# Minibinder design against an Actinomycetota [ribosomal protein bS18]-alanine N-acetyltransferase

Target sequence: MIITHARGTDLADILELERSGFEASEQWSEAAWAEELDSPDRCVLARLDRDARIIGVATFSCVEDVADLLRVVVHPEVRGHGVGASLVRAGLEWAAAVGAQRMLLEVRPDNEPAVALYRRLGFEPVTTRRDYYGPDRHALVMLRGLGGDDTWAVA

Starting binder sequence: MKRTFASRRELLAYLLGMMERIRLFNAARREYFPNSRRPPKGELRDLEENPDGSVTATFEGSVSDPTGTVYLTVTVTLDADGTYDVELSR

This is the structural model for those sequences.
Amino acid sequence: MIITHARGTDLADILELERSGFEASEQWSEAAWAEELDSPDRCVLARLDRDARIIGVATFSCVEDVADLLRVVVHPEVRGHGVGASLVRAGLEWAAAVGAQRMLLEVRPDNEPAVALYRRLGFEPVTTRRDYYGPDRHALVMLRGLGGDDTWAVA
Amino acid sequence: MKRTFASRRELLAYLLGMMERIRLFNAARREYFPNSRRPPKGELRDLEENPDGSVTATFEGSVSDPTGTVYLTVTVTLDADGTYDVELSR
């Protein structure tokens, strides 16, 4: 099991994974994924199975000292086997290595498996964005520190 | 130099603004200059705790290509009730 940086040549495989993992209305477009793969401020990580098929992908950004977890897609057949956790751990390592002090993410509050995963990885809920996913569909925002210091350390 | 913050709420508003400005400035770049790959520019200009208990983080920046530049402002307001809103303005 290998985690590697995805490249532009992986686009077709990522789109196939996207279609397997999300309803059509929730899928990122081909253009959105192509931009992620072509952007210098992004880290796109893929987890491969033994046949070198992409079974999970996650994308992260870091600008200045703040990182974001932008999306995690795990093939339905391998959910519950630590693929998402491994991708997020690798992203946390990347974000720390490039100098981020904190990572943020948004998640549907009713996505209980994802919220539980993020809590185990050290993320905590901090605020809510109203109507982020559409009318009355709010986002829970979660935050994690990266530098070994207190997440909330202030002057 | 590392930024310092007077409170956890100011830190949170800053972090939310950092996150939101990238999303909103990139969406604006795609709208105004769809072939541009220039990274949007943006800086924190104001971070203030208001009398009503909200905290406002204001980021000013721009998107551009060789034909022009559009100047933009992203404002995040973290309300006392634990929710936040964001506004993009020109």
């Amino acid at each position: 099991m290998i985690i590697t940086h995805a490249r532009g040549t992986d686009l077709a495989d990522i789109l196939e994974l996207e279609r397997s993992g999300f309803e059509a209305s929730e899928q990122w477009s081909e253009a959105a994924w192509a931009e992620e793969l072509d952007s210098p401020d992004r880290c796109v990580l893929a987890r491969l199975d033994r046949d070198a098929r992409i079974i999970g992908v996650a994308t992260f950004s870091c600008v200045e000292d703040v990182a974001d977890l932008l999306r995690v897609v795990v093939h339905p057949e391998v959910r519950g086997h630590g693929v998402g956790a491994s991708l997020v751990r690798a992203g946390l390592e990347w974000a720390a290595a490039v100098g981020a002090q904190r990572m943020l993410l948004e998640v549907r509050p009713d996505n209980e498996p994802a919220v539980a995963l993020y809590r185990r990885l050290g993320f905590e809920p901090v605020t809510t964005r109203r109507d982020y996913y559409g009318p009355d569909r709010h986002a829970l925002v979660m935050l994690r520190g990266l530098g070994g210091d207190d997440t909330w350390a202030v002057a | 130099m590392k930024r310092t913050f007077a409170s956890r709420r100011e830190l949170l508003a800053y972090l939310l603004g950092m996150m939101e400005r990238i999303r909103l400035f990139n969406a604006a770049r795609r709208e105004y200059f769809p072939n541009s790959r220039r990274p949007p520019k943006g800086e924190l200009r104001d971070l203030e705790e208001n009398p009503d208990g909200s905290v406002t983080a204001t980021f000013e920046g721009s998107v551009s290509d060789p034909t022009g530049t559009v100047y933009l402002t992203v404002t995040v307001t973290l309300d006392a009730d634990g929710t936040y809103d964001v506004e993009l303005s020109r």

All structures and outcomes described here were predicted by a model, and none was measured in an experiment.

## Helix 1 and strand 4

The first mutant, R8K with R21M, came out level with the parent sequence in the prediction and was not kept. On binder helix 1, Lys8 lay against target Trp152, as the arginine had, and also reached target Val154. Met21 gave up a salt bridge to target Glu64, but binder Arg3 paired with that glutamate instead, which may have offset the loss.

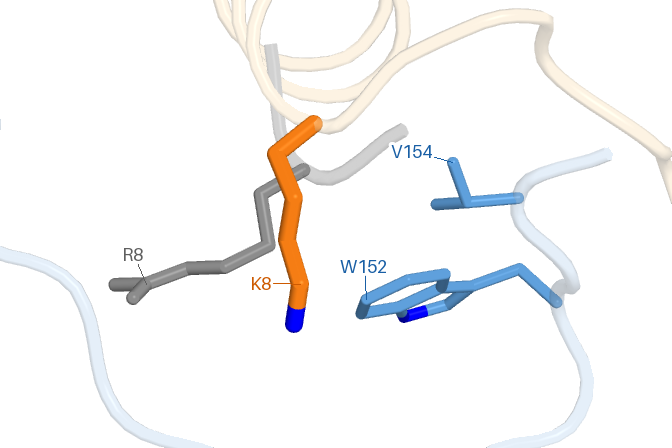
R8K is shown near target Trp152 and Val154, with the old side chain gray, the new one orange and target residues blue. In every panel, a dashed line is a polar contact in that particular model; the description keeps to bonds found in a majority of the models.

R23K and G82L together made the binder far less likely to bind, by the model. In the parent sequence, Arg23 on helix 1 formed a salt bridge with target Glu106, and the backbone of Gly82 on strand 4 hydrogen-bonded to target Thr127 and Thr128. The mutant could not be placed reliably on the target, so it was unclear whether the shorter lysine, the bulkier leucine or both were responsible.

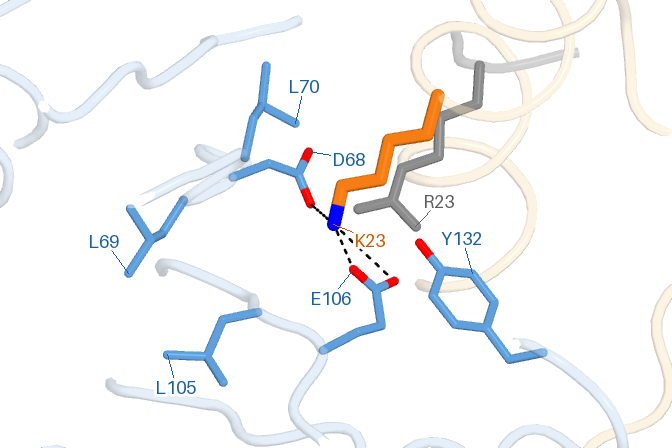
R23K is shown with target Asp68, Leu70, Glu106 and Tyr132.

With L12A and E20K, both on helix 1, the design fell far behind in the prediction. Binder Leu12 had rested against target Val126 and Trp152, while binder Glu20 had paired with target Arg129 despite lying near the target's acidic Glu106. No dependable arrangement of the complex emerged. Lost hydrophobic surface and a reversed charge beside Arg129 were both plausible causes.

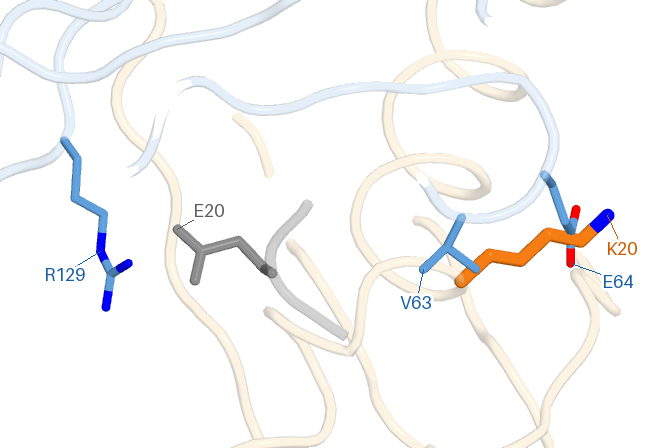
E20K is overlaid on the parent's pose, with target Val63, Glu64 and Arg129.

A mutant carrying L15S and N26R came out ahead in the prediction and became the parent sequence. On helix 1, Leu15 had packed against target Arg102 and Leu143, whereas the small serine only grazed target Val66, Arg102 and Leu104. Farther along, Asn26 had hardly reached target Arg42. The arginine replacing it formed salt bridges with target Glu35 and Asp41, hydrogen-bonded to Ser39 and lay against the like-charged Arg42. A long, positive side chain seemed to suit this mostly acidic patch, though neither change was tested alone.

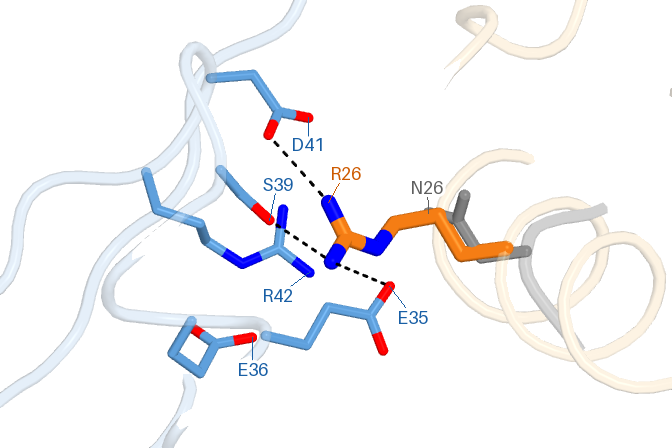
N26R is shown among target Glu35, Ser39, Asp41 and Arg42.

K2A with Y84M was predicted to destabilize the complex greatly. Binder Lys2 had only brushed target Gln101, and alanine made no lasting contact. On strand 4, Tyr84 had covered target Thr127, Thr128, Arg129 and Val141, with a hydrogen bond between its backbone and that of Thr128. Methionine still touched Thr127 and Arg129 and gained a hydrogen bond to Thr127, but lost Val141 and the backbone pairing. These losses made position 84 the likelier cause.

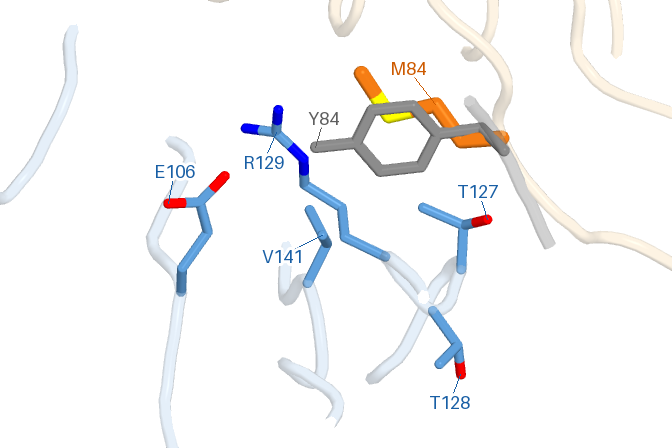
Y84M is shown beside target Thr127, Thr128, Arg129 and Val141.

## Helix 1 and its flanking loop and strands

Combining R8K, I22D and D79N made the binder more likely to bind, by the model, and all three changes entered the parent sequence. On helix 1, Asp22 kept the isoleucine's contact with target Val63 and added a salt bridge to target Arg42, although it sat near target Asp41. Binder Lys8 settled against target Trp152, where the arginine in this parent had only skimmed target Glu124. On strand 3, Asn79 gave up a salt bridge to target Arg130, which binder Thr83 now touched. The pairing with Arg42 may have helped, but its share could not be separated.

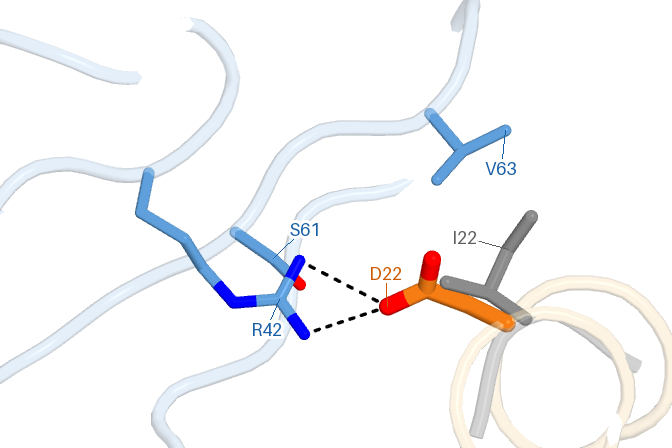
I22D is shown with target Arg42, Ser61 and Val63.

The mutant with F5W, M18L and R26E finished far behind in the prediction. In the binder's N-terminal loop, Trp5 lost the phenylalanine's packing against target Trp152. Binder Leu18 still touched target Glu64 and Val66 but no longer Val63, and binder Tyr14 switched its hydrogen bond from target Asp65 to Glu64. At position 26, glutamate removed the salt bridges to target Glu35 and Asp41 and put a negative charge near Glu35. That repulsion probably added to the cost of the lost packing.

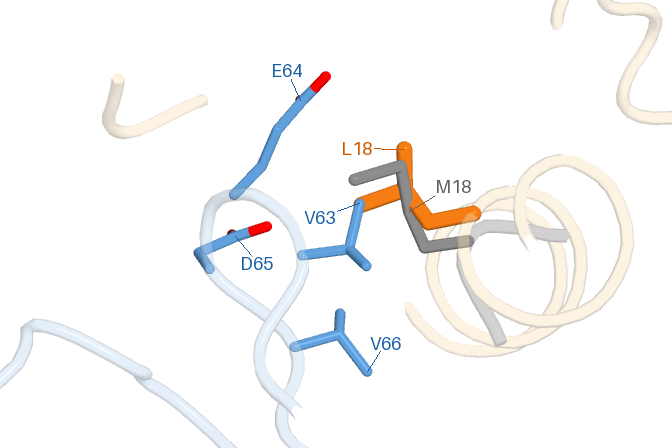
M18L is shown next to target Val63, Glu64, Asp65 and Val66.

T4E and R45V left the prediction essentially unchanged, and the parent sequence stayed. The binder's loop residue Thr4 had made only glancing contact with target Thr151, and glutamate found no steady partner. Position 45 on binder strand 1 did not engage the target as either arginine or valine, so little appeared to be at stake at either site.

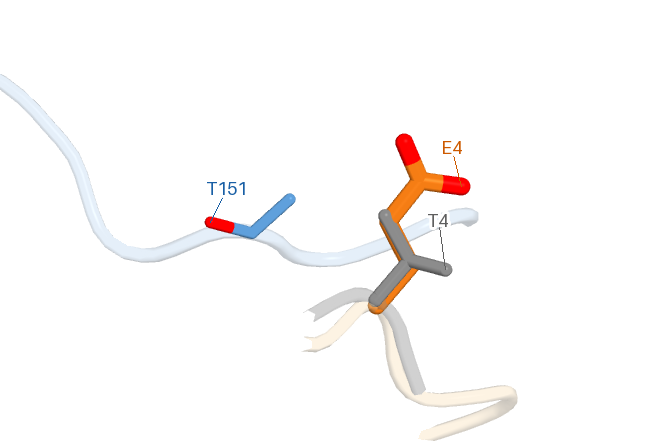
T4E is shown with target Thr151.

Two changes on strand 4, Y84R and V86I, left the binder much less likely to bind, by the model. Arg84 gained a salt bridge to target Glu106 but brought its charge close to target Arg129, and it lost the tyrosine's packing against Thr127, Thr128 and Val141. Binder Ile86 did not keep the valine's contact with Arg129. Binder positions 82 and 84 both lost their backbone hydrogen bonds to Thr128, suggesting that a new salt bridge was a poor trade for strand pairing.

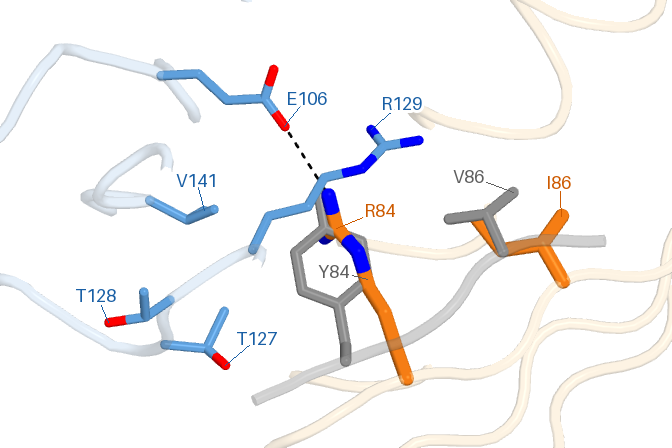
Y84R and V86I are shown with target Glu106, Thr127, Thr128, Arg129 and Val141.

F5L paired with K8I was predicted to destabilize the complex. Binder Phe5 and Lys8 had both leaned on target Trp152. Isoleucine preserved that contact from position 8, but Leu5 had no stable hold on the target. The phenyl ring may have fitted this spot better than either leucine or the larger tryptophan tried earlier.

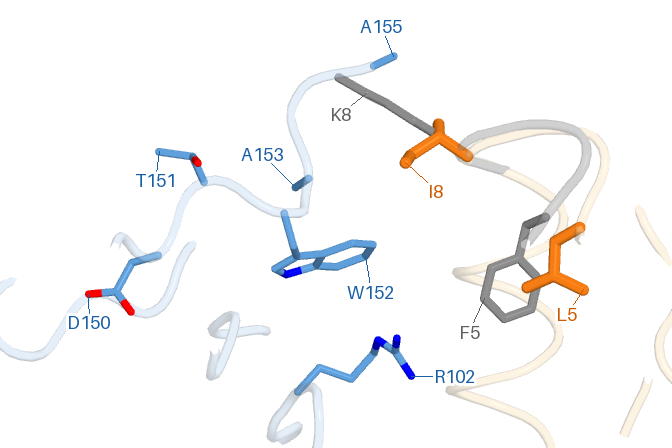
K8I and F5L are shown near target Arg102, Thr151, Trp152 and Ala155.

## The central face of helix 1

M18K and R21M were together predicted to stabilize the complex, and both were carried into the parent sequence. Binder Lys18 kept the methionine's packing against target Val63 and Val66 and added salt bridges to target Glu64 and Asp65. Lysine's hydrocarbon stem and charged tip plausibly matched this run of valines and acids. Binder position 21 only brushed Val63 before and after, which pointed to M18K without isolating it. Elsewhere, binder Asp22 gained a hydrogen bond to target Ser61, and binder Arg23 and Arg37 came against target Leu70 and Glu35, respectively.

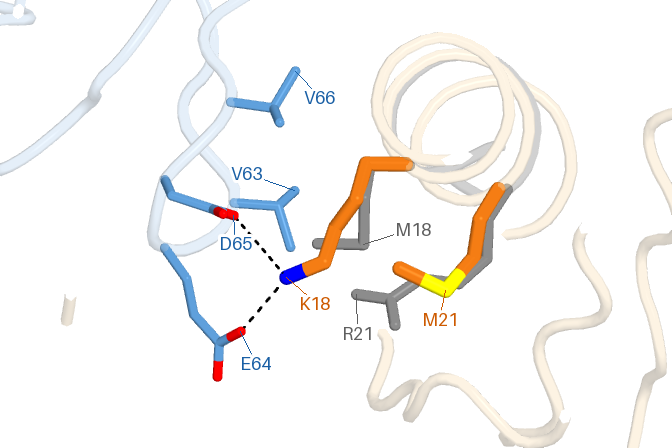
M18K and R21M are shown beside target Val63, Glu64, Asp65 and Val66.

At the same positions, K18R and M21Y came out behind in the prediction. Binder Arg18 retained the valine contacts and the salt bridge to target Glu64, but not the bridge to target Asp65. Binder Tyr21 found no lasting partner, and binder Arg23 slipped off target Leu70. Keeping a positive charge at position 18 was apparently not enough to preserve the fit.

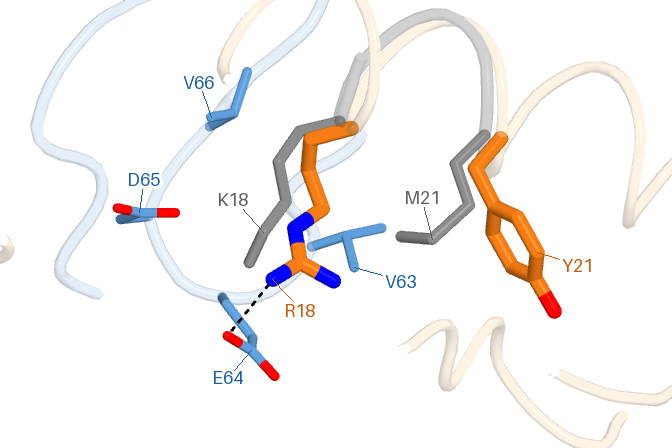
K18R and M21Y are shown with target Val63 through Val66.

By the model, a mutant with E20D and R26H was far less likely to bind. In the parent sequence, Glu20 bridged to target Arg129 and Arg26 lay along target Arg42. Both replacements were shorter and might have failed to reach those partners, but the mutant's placement was too uncertain to show its contacts.

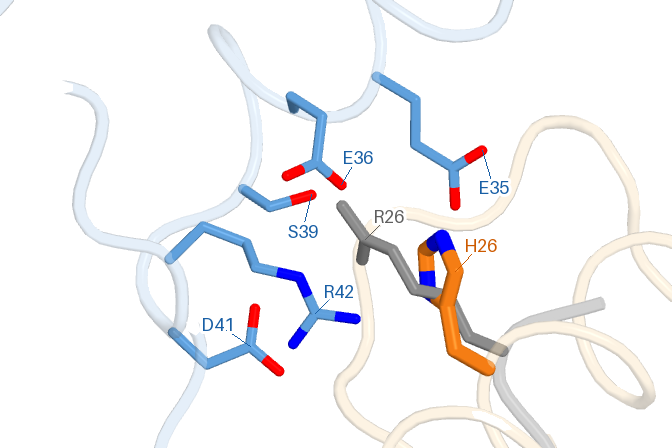
R26H is overlaid on the parent's pose, near target Glu35, Ser39, Asp41 and Arg42.

L11V, D22F and R26S put the design behind in the prediction. Binder Val11 kept the leucine's contacts with target Arg102 and Trp152. Binder Phe22 spread over target Asp41, Arg42, Ser61 and Val63, but could not make the aspartate's salt bridge or hydrogen bond. Binder Ser26 scarcely reached Arg42, while binder Arg30 brought another positive charge near it. Broader packing did not seem to compensate for the lost polar contacts.

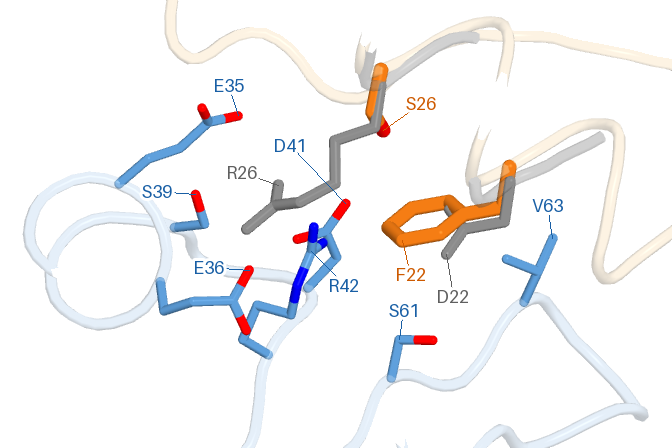
D22F and R26S are shown among target Glu35, Asp41, Arg42, Ser61 and Val63.

With L11Y and K18I, the binder was about as likely to bind as before, by the model, and neither change was kept. Binder Tyr11 maintained the packing against target Arg102 and Trp152 and added a hydrogen bond to Arg102. Binder Ile18 lay against target Val63, Glu64 and Val66 without the lysine's salt bridges, while binder Arg3 and Tyr14 took up polar contacts with Glu64. A charge at position 18 thus appeared dispensable when other residues could compensate.

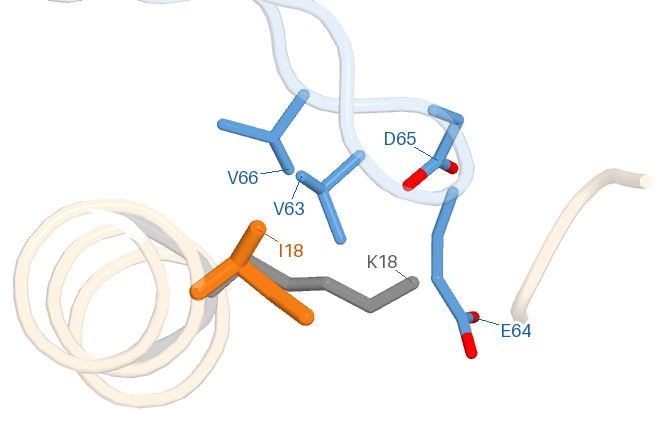
K18I is shown next to target Val63, Glu64, Asp65 and Val66.

The changes M1R and S15T were predicted to destabilize the complex. The binder's first residue had no regular contact with the target in either form. Binder Thr15 pressed against target Val66, Arg102 and Leu104, which serine had only grazed, while binder Asp22 lost its hydrogen bond to target Ser61 and binder Arg23 left target Leu70. Extra bulk at position 15 may have kept the helix from seating as well, a reading consistent with the earlier replacement of leucine.

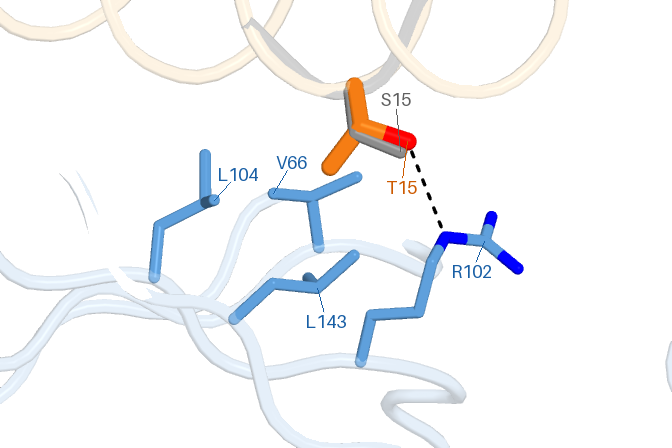
S15T is shown with target Val66, Arg102, Leu104 and Leu143.

## Around target Thr127 to Arg130

L16R with E20Q came out behind by a wide margin in the prediction. On helix 1, Leu16 had rested on target Thr127. The arginine instead bridged to target Asp68 and Glu106 and touched Leu104 and Val141, while neutral Gln20 on the binder lost the salt bridge to target Arg129. The binder shifted on the target, and its Lys18 lost contact with target Asp65 and Val66. The new salt bridges seemed to come at the expense of the fit along the helix.

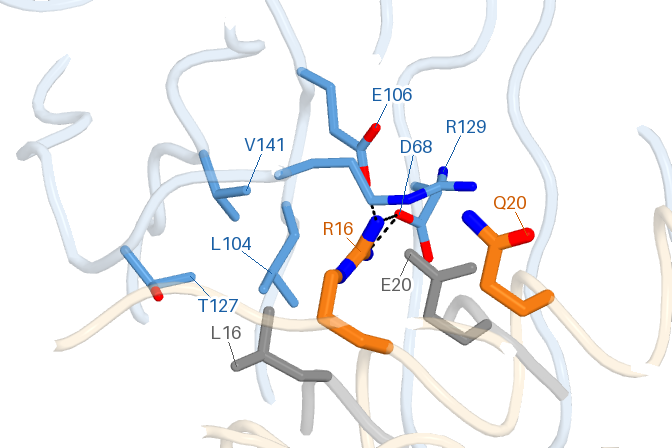
L16R and E20Q are shown with target Asp68, Leu104, Glu106, Thr127, Arg129 and Val141.

R30H and Y84S roughly tied with the parent sequence in the prediction and were not adopted. On helix 1, His30 lost the arginine's salt bridge to target Glu35. On strand 4, Ser84 shed much of the tyrosine's packing, but kept the backbone pairing with target Thr128, extended it to target Arg130 and hydrogen-bonded to Thr127. Methionine and arginine had both lost the Thr128 pairing, so the backbone bond may have mattered more here than the aromatic ring.

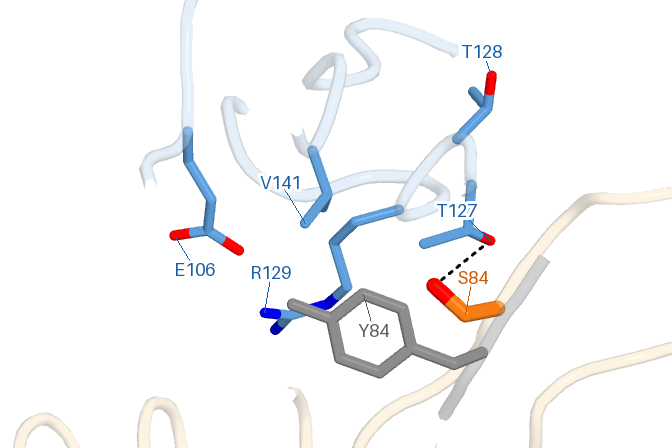
Y84S is shown beside target Glu106, Thr127, Thr128, Arg129 and Val141.

## The whole interface

The best design carried R8K, L15S, M18K, R21M, I22D, N26R and D79N, and it came out far ahead of the starting binder in the prediction. The model was confident in its interface.

Final binder sequence: MKRTFASKRELLAYSLGKMEMDRLFRAARREYFPNSRRPPKGELRDLEENPDGSVTATFEGSVSDPTGTVYLTVTVTLNADGTYDVELSR

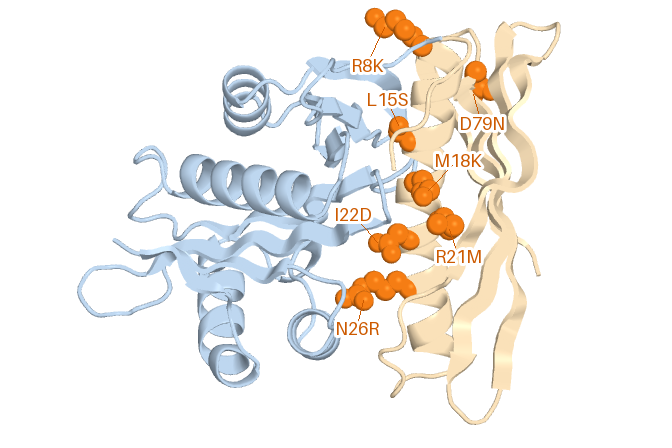
The final complex is shown with the target pale blue, the binder pale orange and the side chains that differ from the start as orange spheres.

The predictions favored a binder with a helix matched to the target's charges and a strand paired with the target's backbone. Since changes always came in groups, the preferences at single positions remained inferences. Toward the N-terminus, binder Phe5, Lys8, Leu11 and Leu12 met the target's C-terminal tail, Arg102 and Val126, largely through nonpolar surface. The middle of the helix did best with a small serine at 15, hydrophobic Leu16 and Met19, and a side chain at 18 that packed against target Val63 and Val66. Lysine there also reached the neighboring acids, although isoleucine did as well alongside L11Y.

Farther along, the favored pattern placed binder Glu20 and Asp22 opposite target Arg129 and Arg42, and binder Arg23 opposite target Asp68 and Glu106. Binder arginines at 26, 29, 30 and 37 faced the mostly acidic stretch from target Glu35 to Arg42, though Arg30 appeared replaceable. On strand 4, the predictions favored Gly82 and a residue at 84, tyrosine or serine, that preserved backbone pairing with target Thr128.

The changes to avoid, by the model, were those that broke this pairing, replaced binder Phe5, Glu20 or Arg26, added bulk at position 15, or gained a local salt bridge while displacing the rest of the interface.